User: How does a nanobody grip a site where a small nonpolar helical face borders exposed backbone and acidic loops? The target is a pentapeptide repeat-containing protein from Burkholderia pseudomallei.

Target: MSDLVHTALAALADTRTLTGIDLSDADLSGRDLSGCTFERVSLRGANLSAAQLDATRWLHCDLTGARLDGATR

Starting nanobody: QVQLVESGGGLVQAGGSLRLSCAASGSVDRILVVGWYRQAPGKERELVAAIVIATGITYYADSVKGRFTISRDNAKNTVYLQMNSLKPEDTAVYYCAALLMLERDDYWGQGTQVTVSS

In silico complex, binder last:
Amino acid sequence: MSDLVHTALAALADTRTLTGIDLSDADLSGRDLSGCTFERVSLRGANLSAAQLDATRWLHCDLTGARLDGATR
Amino acid sequence: QVQLVESGGGLVQAGGSLRLSCAASGSVDRILVVGWYRQAPGKERELVAAIVIATGITYYADSVKGRFTISRDNAKNTVYLQMNSLKPEDTAVYYCAALLMLERDDYWGQGTQVTVSS
């Protein structure tokens, strides 16, 4: 994951809205994404194991093959 | 695809200011984030500042907070880095980079040299 993707993710997650970012195959394990809205985000093959996903909203996202083991609701 | 052209680099004395510009062309409507990086001799390239184009939300490295300001002019598809209170340690090649929506690879400019003399 490039520095711009990492920095964008941190900045956008602080606003609780992620739009248009390609996070395919990204390692997001254990990350706190609670309350985030995901719009047109690719998470194909992403690792979301043990991520905090409480109160998230998902619009037109691709989660094909994503791992969600132990993620919160 | 996008093309990025940097300008505004040069030689300046410590305490001075420079304004860098990054003009984007091509598929500019797909640009999600623009960042300014720098690389000093013998050091790894580092992200200095970034701006989310749609929202104007900014990020700054701790080393430049309060001295550098990133801004955008969406009508001109141009991102600026205003560098104030320049120090010799700010000497580096500065690169503009863009992350496009749903793409994994960043697009890069060719870089512009900034040299701060004491």
């Amino acid at each position: 994951m490039s520095d711009l993707v990492h920095t964008a993710l941190a900045a956008l997650a602080d606003t609780r809205t992620l739009t248009g970012i390609d996070l395919s195959d990204a390692d997001l394990s254990g990350r706190d994404l609670s309350g985030c809205t995901f719009e047109r985000v690719s998470l194909r093959g992403a690792n979301l194991s043990a991520a905090q996903l409480d109160a998230t909203r998902w619009l037109h996202c691709d989660l094909t093959g994503a791992r969600l083991d132990g993620a919160t609701r | 695809q996008v093309q990025l052209v940097e300008s505004g680099g040069g030689l300046v004395q410590a305490g001075g200011s420079l304004r860098l510009s990054c003009a984007a062309s091509g598929s500019v409507d797909r640009i999600l984030v623009v960042g300014w990086y720098r690389q000093a001799p013998g050091k790894e390239r580092e992200l200095v500042a970034a701006i989310v184009i749609a929202t104007g939300i900014t990020y700054y490295a701790d080393s430049v907070k309060g001295r550098f300001t990133i801004s955008r002019d969406n009508a001109k598809n141009t991102v600026y880095l205003q560098m104030n209170s320049l120090k010799p340690e700010d000497t580096a090649v500065y690169y503009c980079a863009a992350l496009l929506m749903l793409e994994r690879d960043d697009y890069w400019g060719q870089g512009t040299q900034v040299t701060v003399s004491s």

Expert: It must combine nonpolar packing with polar pairing. Here, binder Val33 and Leu99 rest against target Leu4, binder Leu102 pairs backbones with target Gly20, and binder Arg104 forms salt bridges with target Asp22 and Asp25. All structures and outcomes here are computed predictions, not measurements. Numbering is sequential along each chain, not an antibody scheme. Each variant is compared with the template, the best design so far.

User: Are leucine 99 to proline, leucine 102 to threonine and glutamate 103 to aspartate together expected to enhance or reduce affinity?

Expert: They are expected to reduce it greatly. Leu99 normally covers target Leu4 and Val5, and this variant has no reliable placement. Proline may distort the binder's CDR3 loop, but no substitution is isolated.

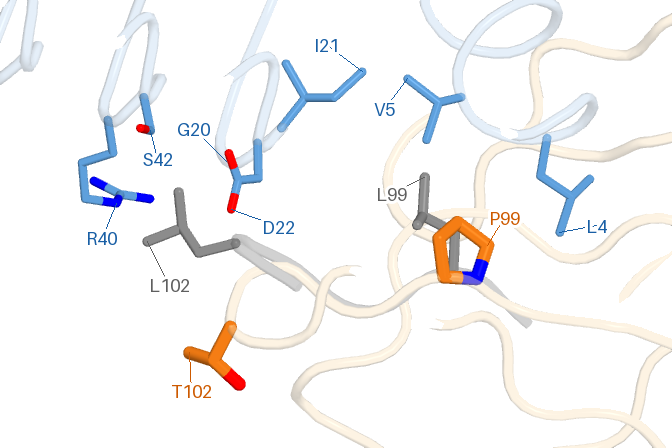
Leucine 102 to threonine and leucine 99 to proline, overlaid on the template pose near target Leu4 and Gly20, with old side chains gray, new ones orange and target residues blue. Throughout, dashed lines are the polar contacts of just the one model drawn; only those that persist from model to model count as bonds in the text.

User: Does the variant with leucine 32 to tyrosine and tyrosine 59 to phenylalanine lose affinity?

Expert: No, predicted affinity is preserved. Tyr32 reaches beyond target Ile21 to Ala8, Leu18 and Thr19, hydrogen bonding to Thr19's backbone, while Phe59 settles against the target helix. Binder Arg104 loses its Asp22 packing and Asp25 salt bridge, perhaps offsetting those gains. The template stays.

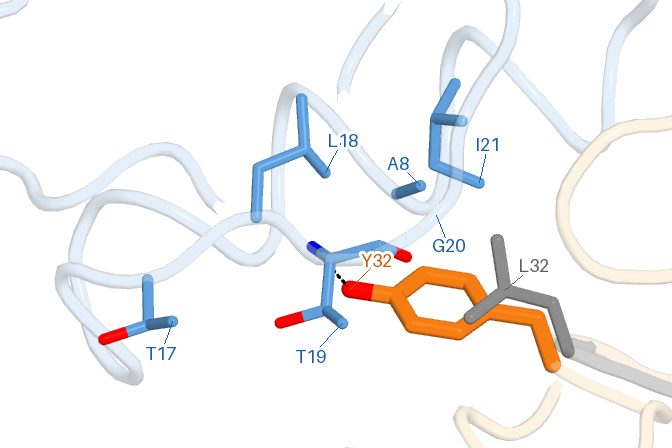
Leucine 32 to tyrosine near target Ala8, Leu18, Thr19 and Ile21.

User: What are leucine 32 to phenylalanine and valine 33 to methionine likely to do to binding?

Expert: Likely diminish it sharply, with no dependable pose. Val33 sits against target Leu4 and Ala8, where the longer methionine may not fit, though either CDR1 substitution could be responsible.

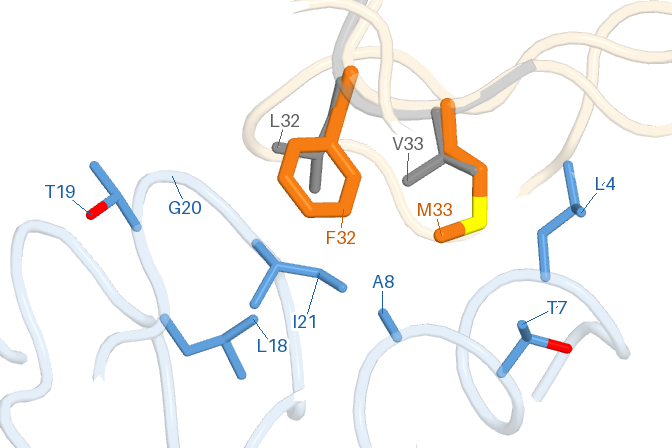
Valine 33 to methionine and leucine 32 to phenylalanine near target Leu4, Ala8 and Ile21.

User: Would weaker binding be expected from leucine 32 to tryptophan, leucine 99 to isoleucine and aspartate 106 to isoleucine?

Expert: Yes, weaker binding is predicted, and the pose is uncertain. Isoleucine cannot reproduce Asp106's side-chain hydrogen bonding near target Ser2, and the other substitutions reshape the surface facing target Leu4, Val5 and Ile21.

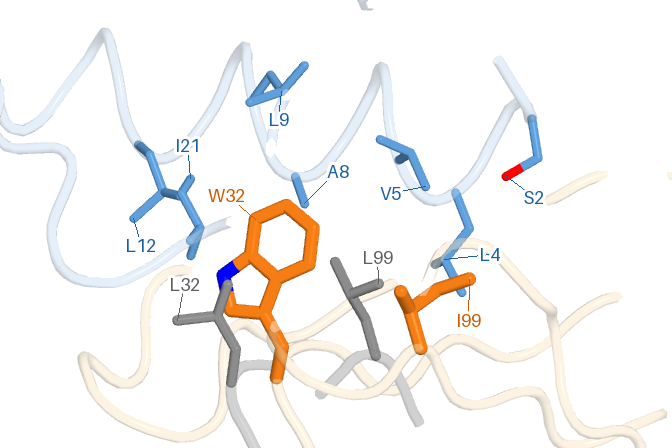
Leucine 32 to tryptophan and leucine 99 to isoleucine near target Leu4, Val5 and Ile21.

User: Classify binding after alanine 50 to threonine and isoleucine 57 to serine as increased, decreased or unchanged.

Expert: Predicted to be unchanged. Thr50 packs against target Leu4 and Thr7 and hydrogen bonds to the latter, while binder Tyr37 gains a bond to target Asp3. Ser57 gives up isoleucine's contact with target Ala11, so the effects may cancel. Neither is kept.

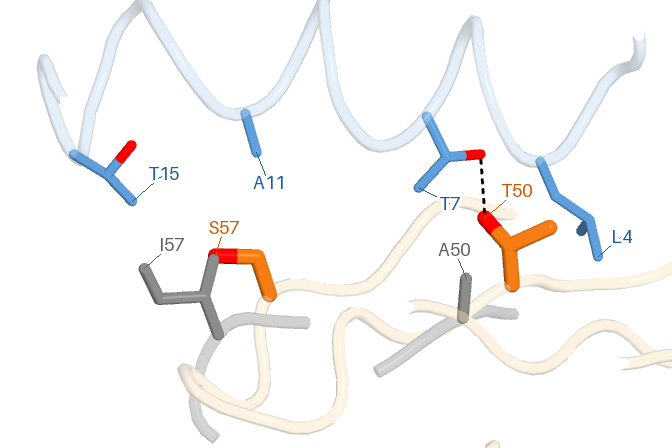
Alanine 50 to threonine and isoleucine 57 to serine near target Thr7 and Ala11.

User: Is leucine 32 to tyrosine with leucine 102 to isoleucine expected to enhance or reduce affinity?

Expert: Expected to reduce it greatly, with no trustworthy pose. Tyr32 is tolerated in an earlier variant, so suspicion falls on Ile102, whose branching near the backbone might disturb pairing with target Gly20.

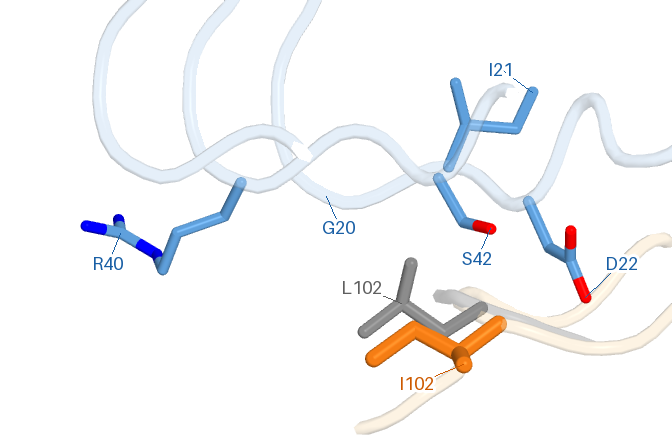
Leucine 102 to isoleucine near target Gly20 and Arg40.

User: Does the leucine 102 to arginine variant lose affinity?

Expert: Yes, predicted affinity falls, and no clear pose emerges. Leucine lies against target Gly20, and a positive charge here may be repelled by nearby target Arg40.

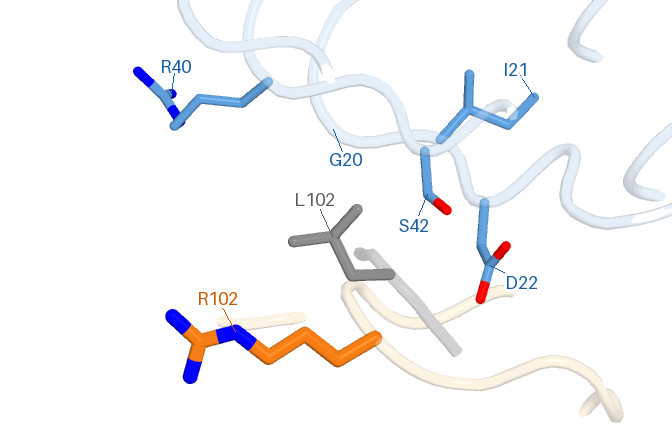
Leucine 102 to arginine, overlaid on the template pose near target Gly20 and Arg40.

User: What are alanine 97 to serine, alanine 98 to arginine and aspartate 106 to arginine likely to do?

Expert: Likely diminish binding severely, leaving the pose unresolved. Both alanines only graze target Leu4, while Asp106 bonds to target Ser2. Two bulky arginines may crowd this corner.

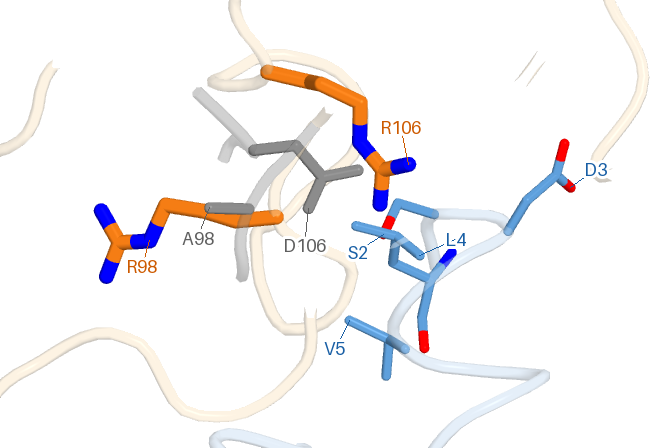
Aspartate 106 and alanine 98 to arginine, overlaid on the template pose near target Ser2 and Leu4.

User: Would weaker binding be expected from valine 52 to tyrosine, leucine 102 to isoleucine and arginine 104 to lysine?

Expert: Yes, weaker binding is expected, without a reliable pose. Val52 has no steady contact to lose, whereas Arg104 engages the target's acidic loop. Ile102 is again suspect, though not isolated.

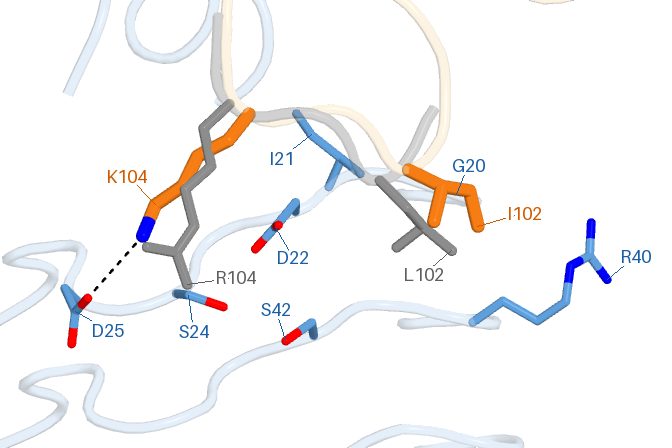
Leucine 102 to isoleucine and arginine 104 to lysine near target Gly20, Asp22 and Asp25.

User: Classify the effect on binding of tyrosine 59 to phenylalanine with arginine 104 to lysine.

Expert: Increased, by prediction, and this becomes the template. Tyr59 only brushes target Thr7, whereas Phe59 covers Thr7, Ala10 and Ala11, whose methyl groups plausibly suit a ring without a hydroxyl. Lys104 loses the salt bridge to target Asp22, keeps that to Asp25 and adds a bond to Ser24's backbone. Binder Val33 slips off target Ala8. Neither substitution earns sole credit.

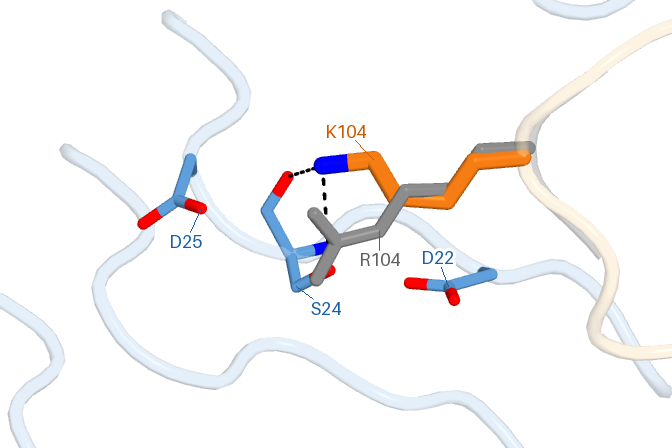
Arginine 104 to lysine near target Asp22, Ser24 and Asp25.

User: Is glutamate 103 to arginine expected to enhance or reduce affinity?

Expert: Expected to do neither, so the template stays. Both side chains merely skim target Asp22, which may explain why reversing the charge matters little.

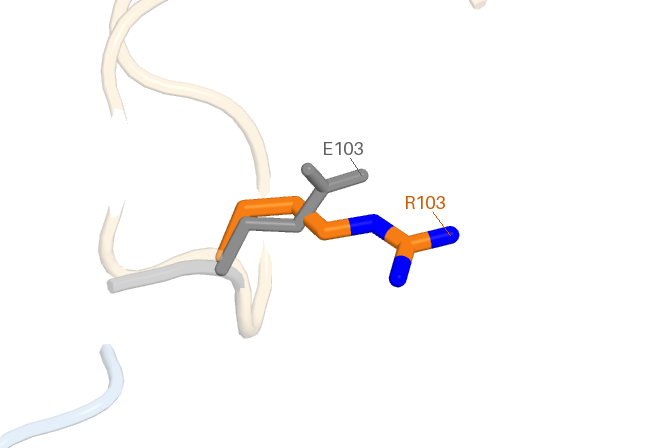
Glutamate 103 to arginine, with no target residue close enough to draw.

User: Does the leucine 102 to tyrosine variant lose affinity?

Expert: No, modelled affinity is preserved. Tyrosine retains the backbone pairing with target Gly20 and adds a hydrogen bond to target Arg40, but binder Lys104 loses one to target Ser24. This apparently even trade is not adopted.

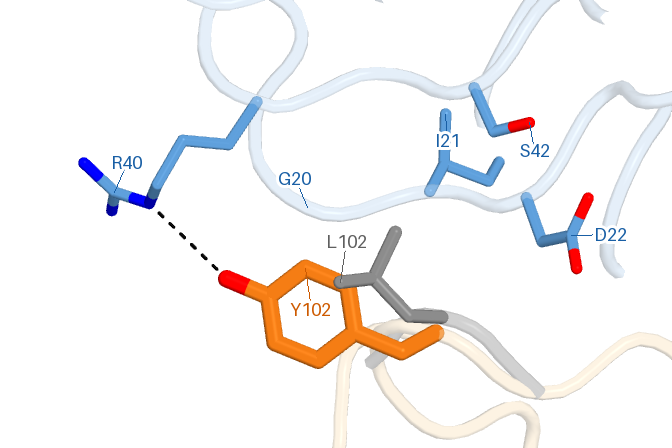
Leucine 102 to tyrosine near target Gly20 and Arg40.

User: What are glycine 35 to glutamate, valine 52 to phenylalanine and aspartate 106 to asparagine likely to do?

Expert: Likely diminish binding greatly, with no credible placement. Glutamate may bury a charge beside target Leu4, phenylalanine may crowd target Thr7 and Ala11, and asparagine removes the charge facing target Ser2.

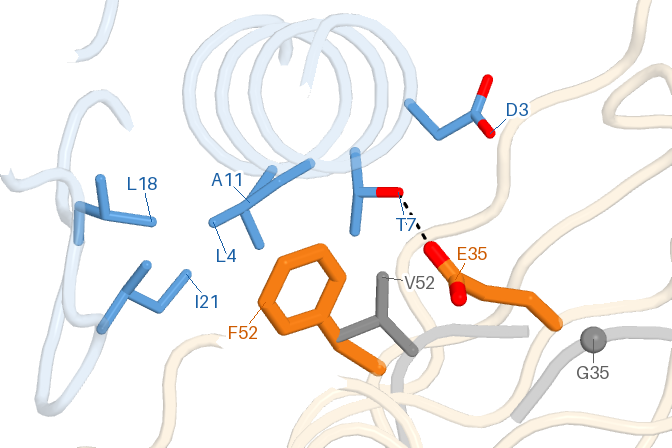
Valine 52 to phenylalanine and glycine 35 to glutamate near target Leu4, Thr7 and Ala11.

User: Would the threonine 55 to serine variant be expected to bind less well?

Expert: No, better binding is predicted, and it becomes the template. Serine drops a methyl group, but both residues scarcely reach target Thr15, so the contacts do not explain the gain.

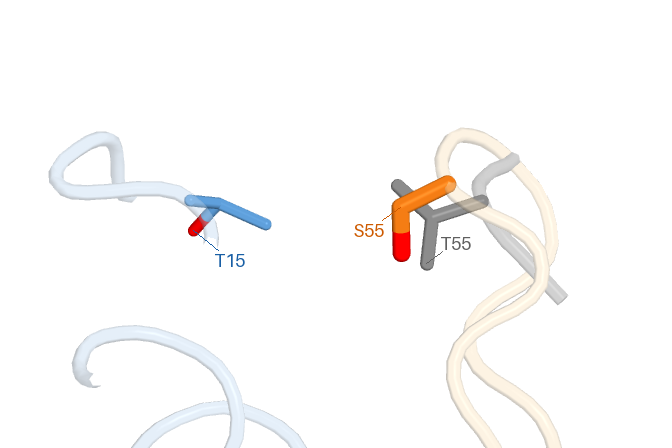
Threonine 55 to serine near target Thr15.

User: Classify the combined effect of leucine 32 to tyrosine, leucine 102 to tyrosine and glutamate 103 to arginine.

Expert: Predicted binding is increased, and all three enter the template. Tyr32 spans target Ala8, Leu18 and Ile21, while Tyr102 both packs against and bonds to target Arg40. Arg103 stays peripheral. Binder Val33, Leu99 and Met101 gain contact with target Ala8, Ile21 and Thr19 respectively, although Lys104 loses a Ser24 bond and its Asp25 salt bridge. Each substitution appears earlier in a neutral variant, suggesting that context matters.

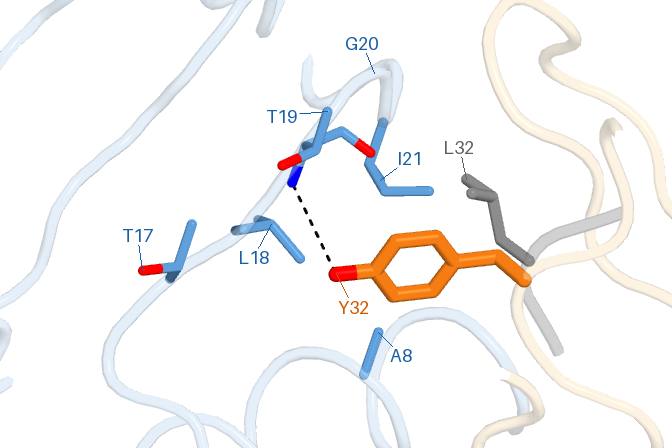
Leucine 32 to tyrosine near target Ala8, Leu18 and Ile21.

User: Is tyrosine 32 to phenylalanine with leucine 99 to aspartate expected to enhance or reduce affinity?

Expert: Expected to reduce it sharply, with no settled pose. Leu99 meets target Leu4, Val5 and Ile21, a greasy patch probably hostile to a carboxylate. Losing Tyr32's hydroxyl may also contribute.

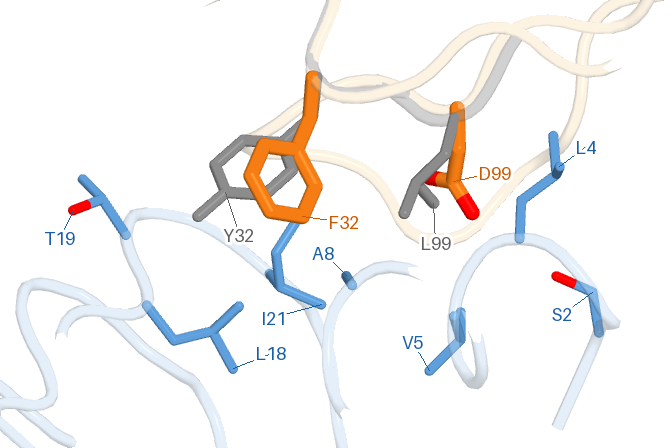
Tyrosine 32 to phenylalanine and leucine 99 to aspartate, overlaid on the template pose near target Leu4, Val5 and Ile21.

User: Does the variant with tyrosine 32 to leucine and phenylalanine 59 to tyrosine lose affinity?

Expert: Yes, computed affinity drops. Leu32 keeps only target Ile21, Tyr59 largely withdraws from the target helix, and binder Met101 loses target Thr19. This supports the template's two rings as a pair without separating them.

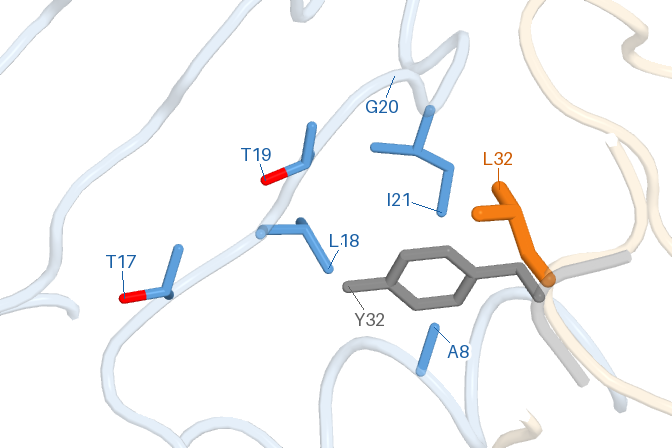
Tyrosine 32 to leucine near target Ala8, Leu18 and Ile21.

User: What's tyrosine 32 to glycine likely to do to binding?

Expert: Likely diminish it greatly, leaving no convincing pose. Glycine removes the ring bridging target Ala8, Leu18 and Ile21, and may also loosen CDR1.

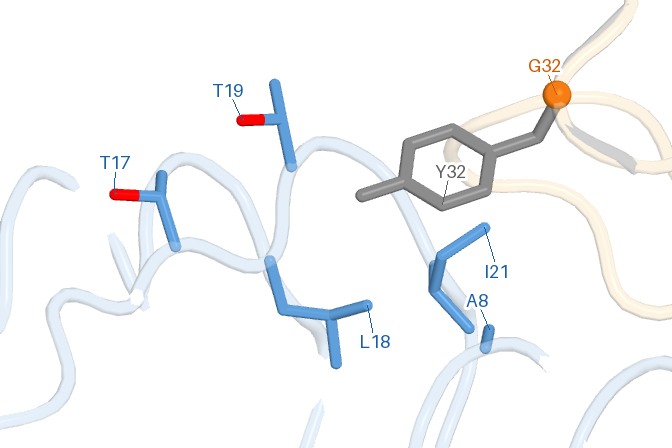
Tyrosine 32 to glycine, overlaid on the template pose near target Ala8, Leu18 and Ile21.

User: Which design is best overall, and what does this target want?

Expert: The last template, carrying Tyr32, Ser55, Phe59, Tyr102, Arg103 and Lys104, has a confidently modelled interface and is predicted to bind far better than the start.

Final nanobody: QVQLVESGGGLVQAGGSLRLSCAASGSVDRIYVVGWYRQAPGKERELVAAIVIASGITFYADSVKGRFTISRDNAKNTVYLQMNSLKPEDTAVYYCAALLMYRKDDYWGQGTQVTVSS

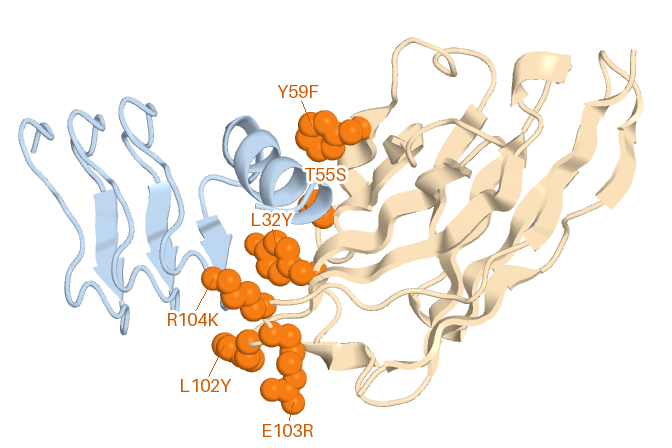
The final complex, with the target pale blue, the binder pale orange and substituted side chains as orange spheres.

The predictions favor broad nonpolar coverage: binder Tyr32 across target Ala8, Leu18 and Ile21, Phe59 on Thr7, Ala10 and Ala11, and aliphatic Val33 and Leu99 around Leu4. At the edges, they favor polar partners: binder Tyr102 pairing with target Gly20's backbone and reaching Arg40, Lys104 beside Asp22 and Ser24, Tyr37 at Asp3, and Asp106 at Ser2. Serine is preferred at binder position 55 for unclear reasons, while 103 accepts either charge.

They disfavor glycine at binder position 32 and arginine at 102. Less certainly, because the evidence comes from combined substitutions, they disfavor isoleucine or threonine at 102, proline or aspartate at 99, replacing Asp106, and added bulk at 33, 35, 52 or 98.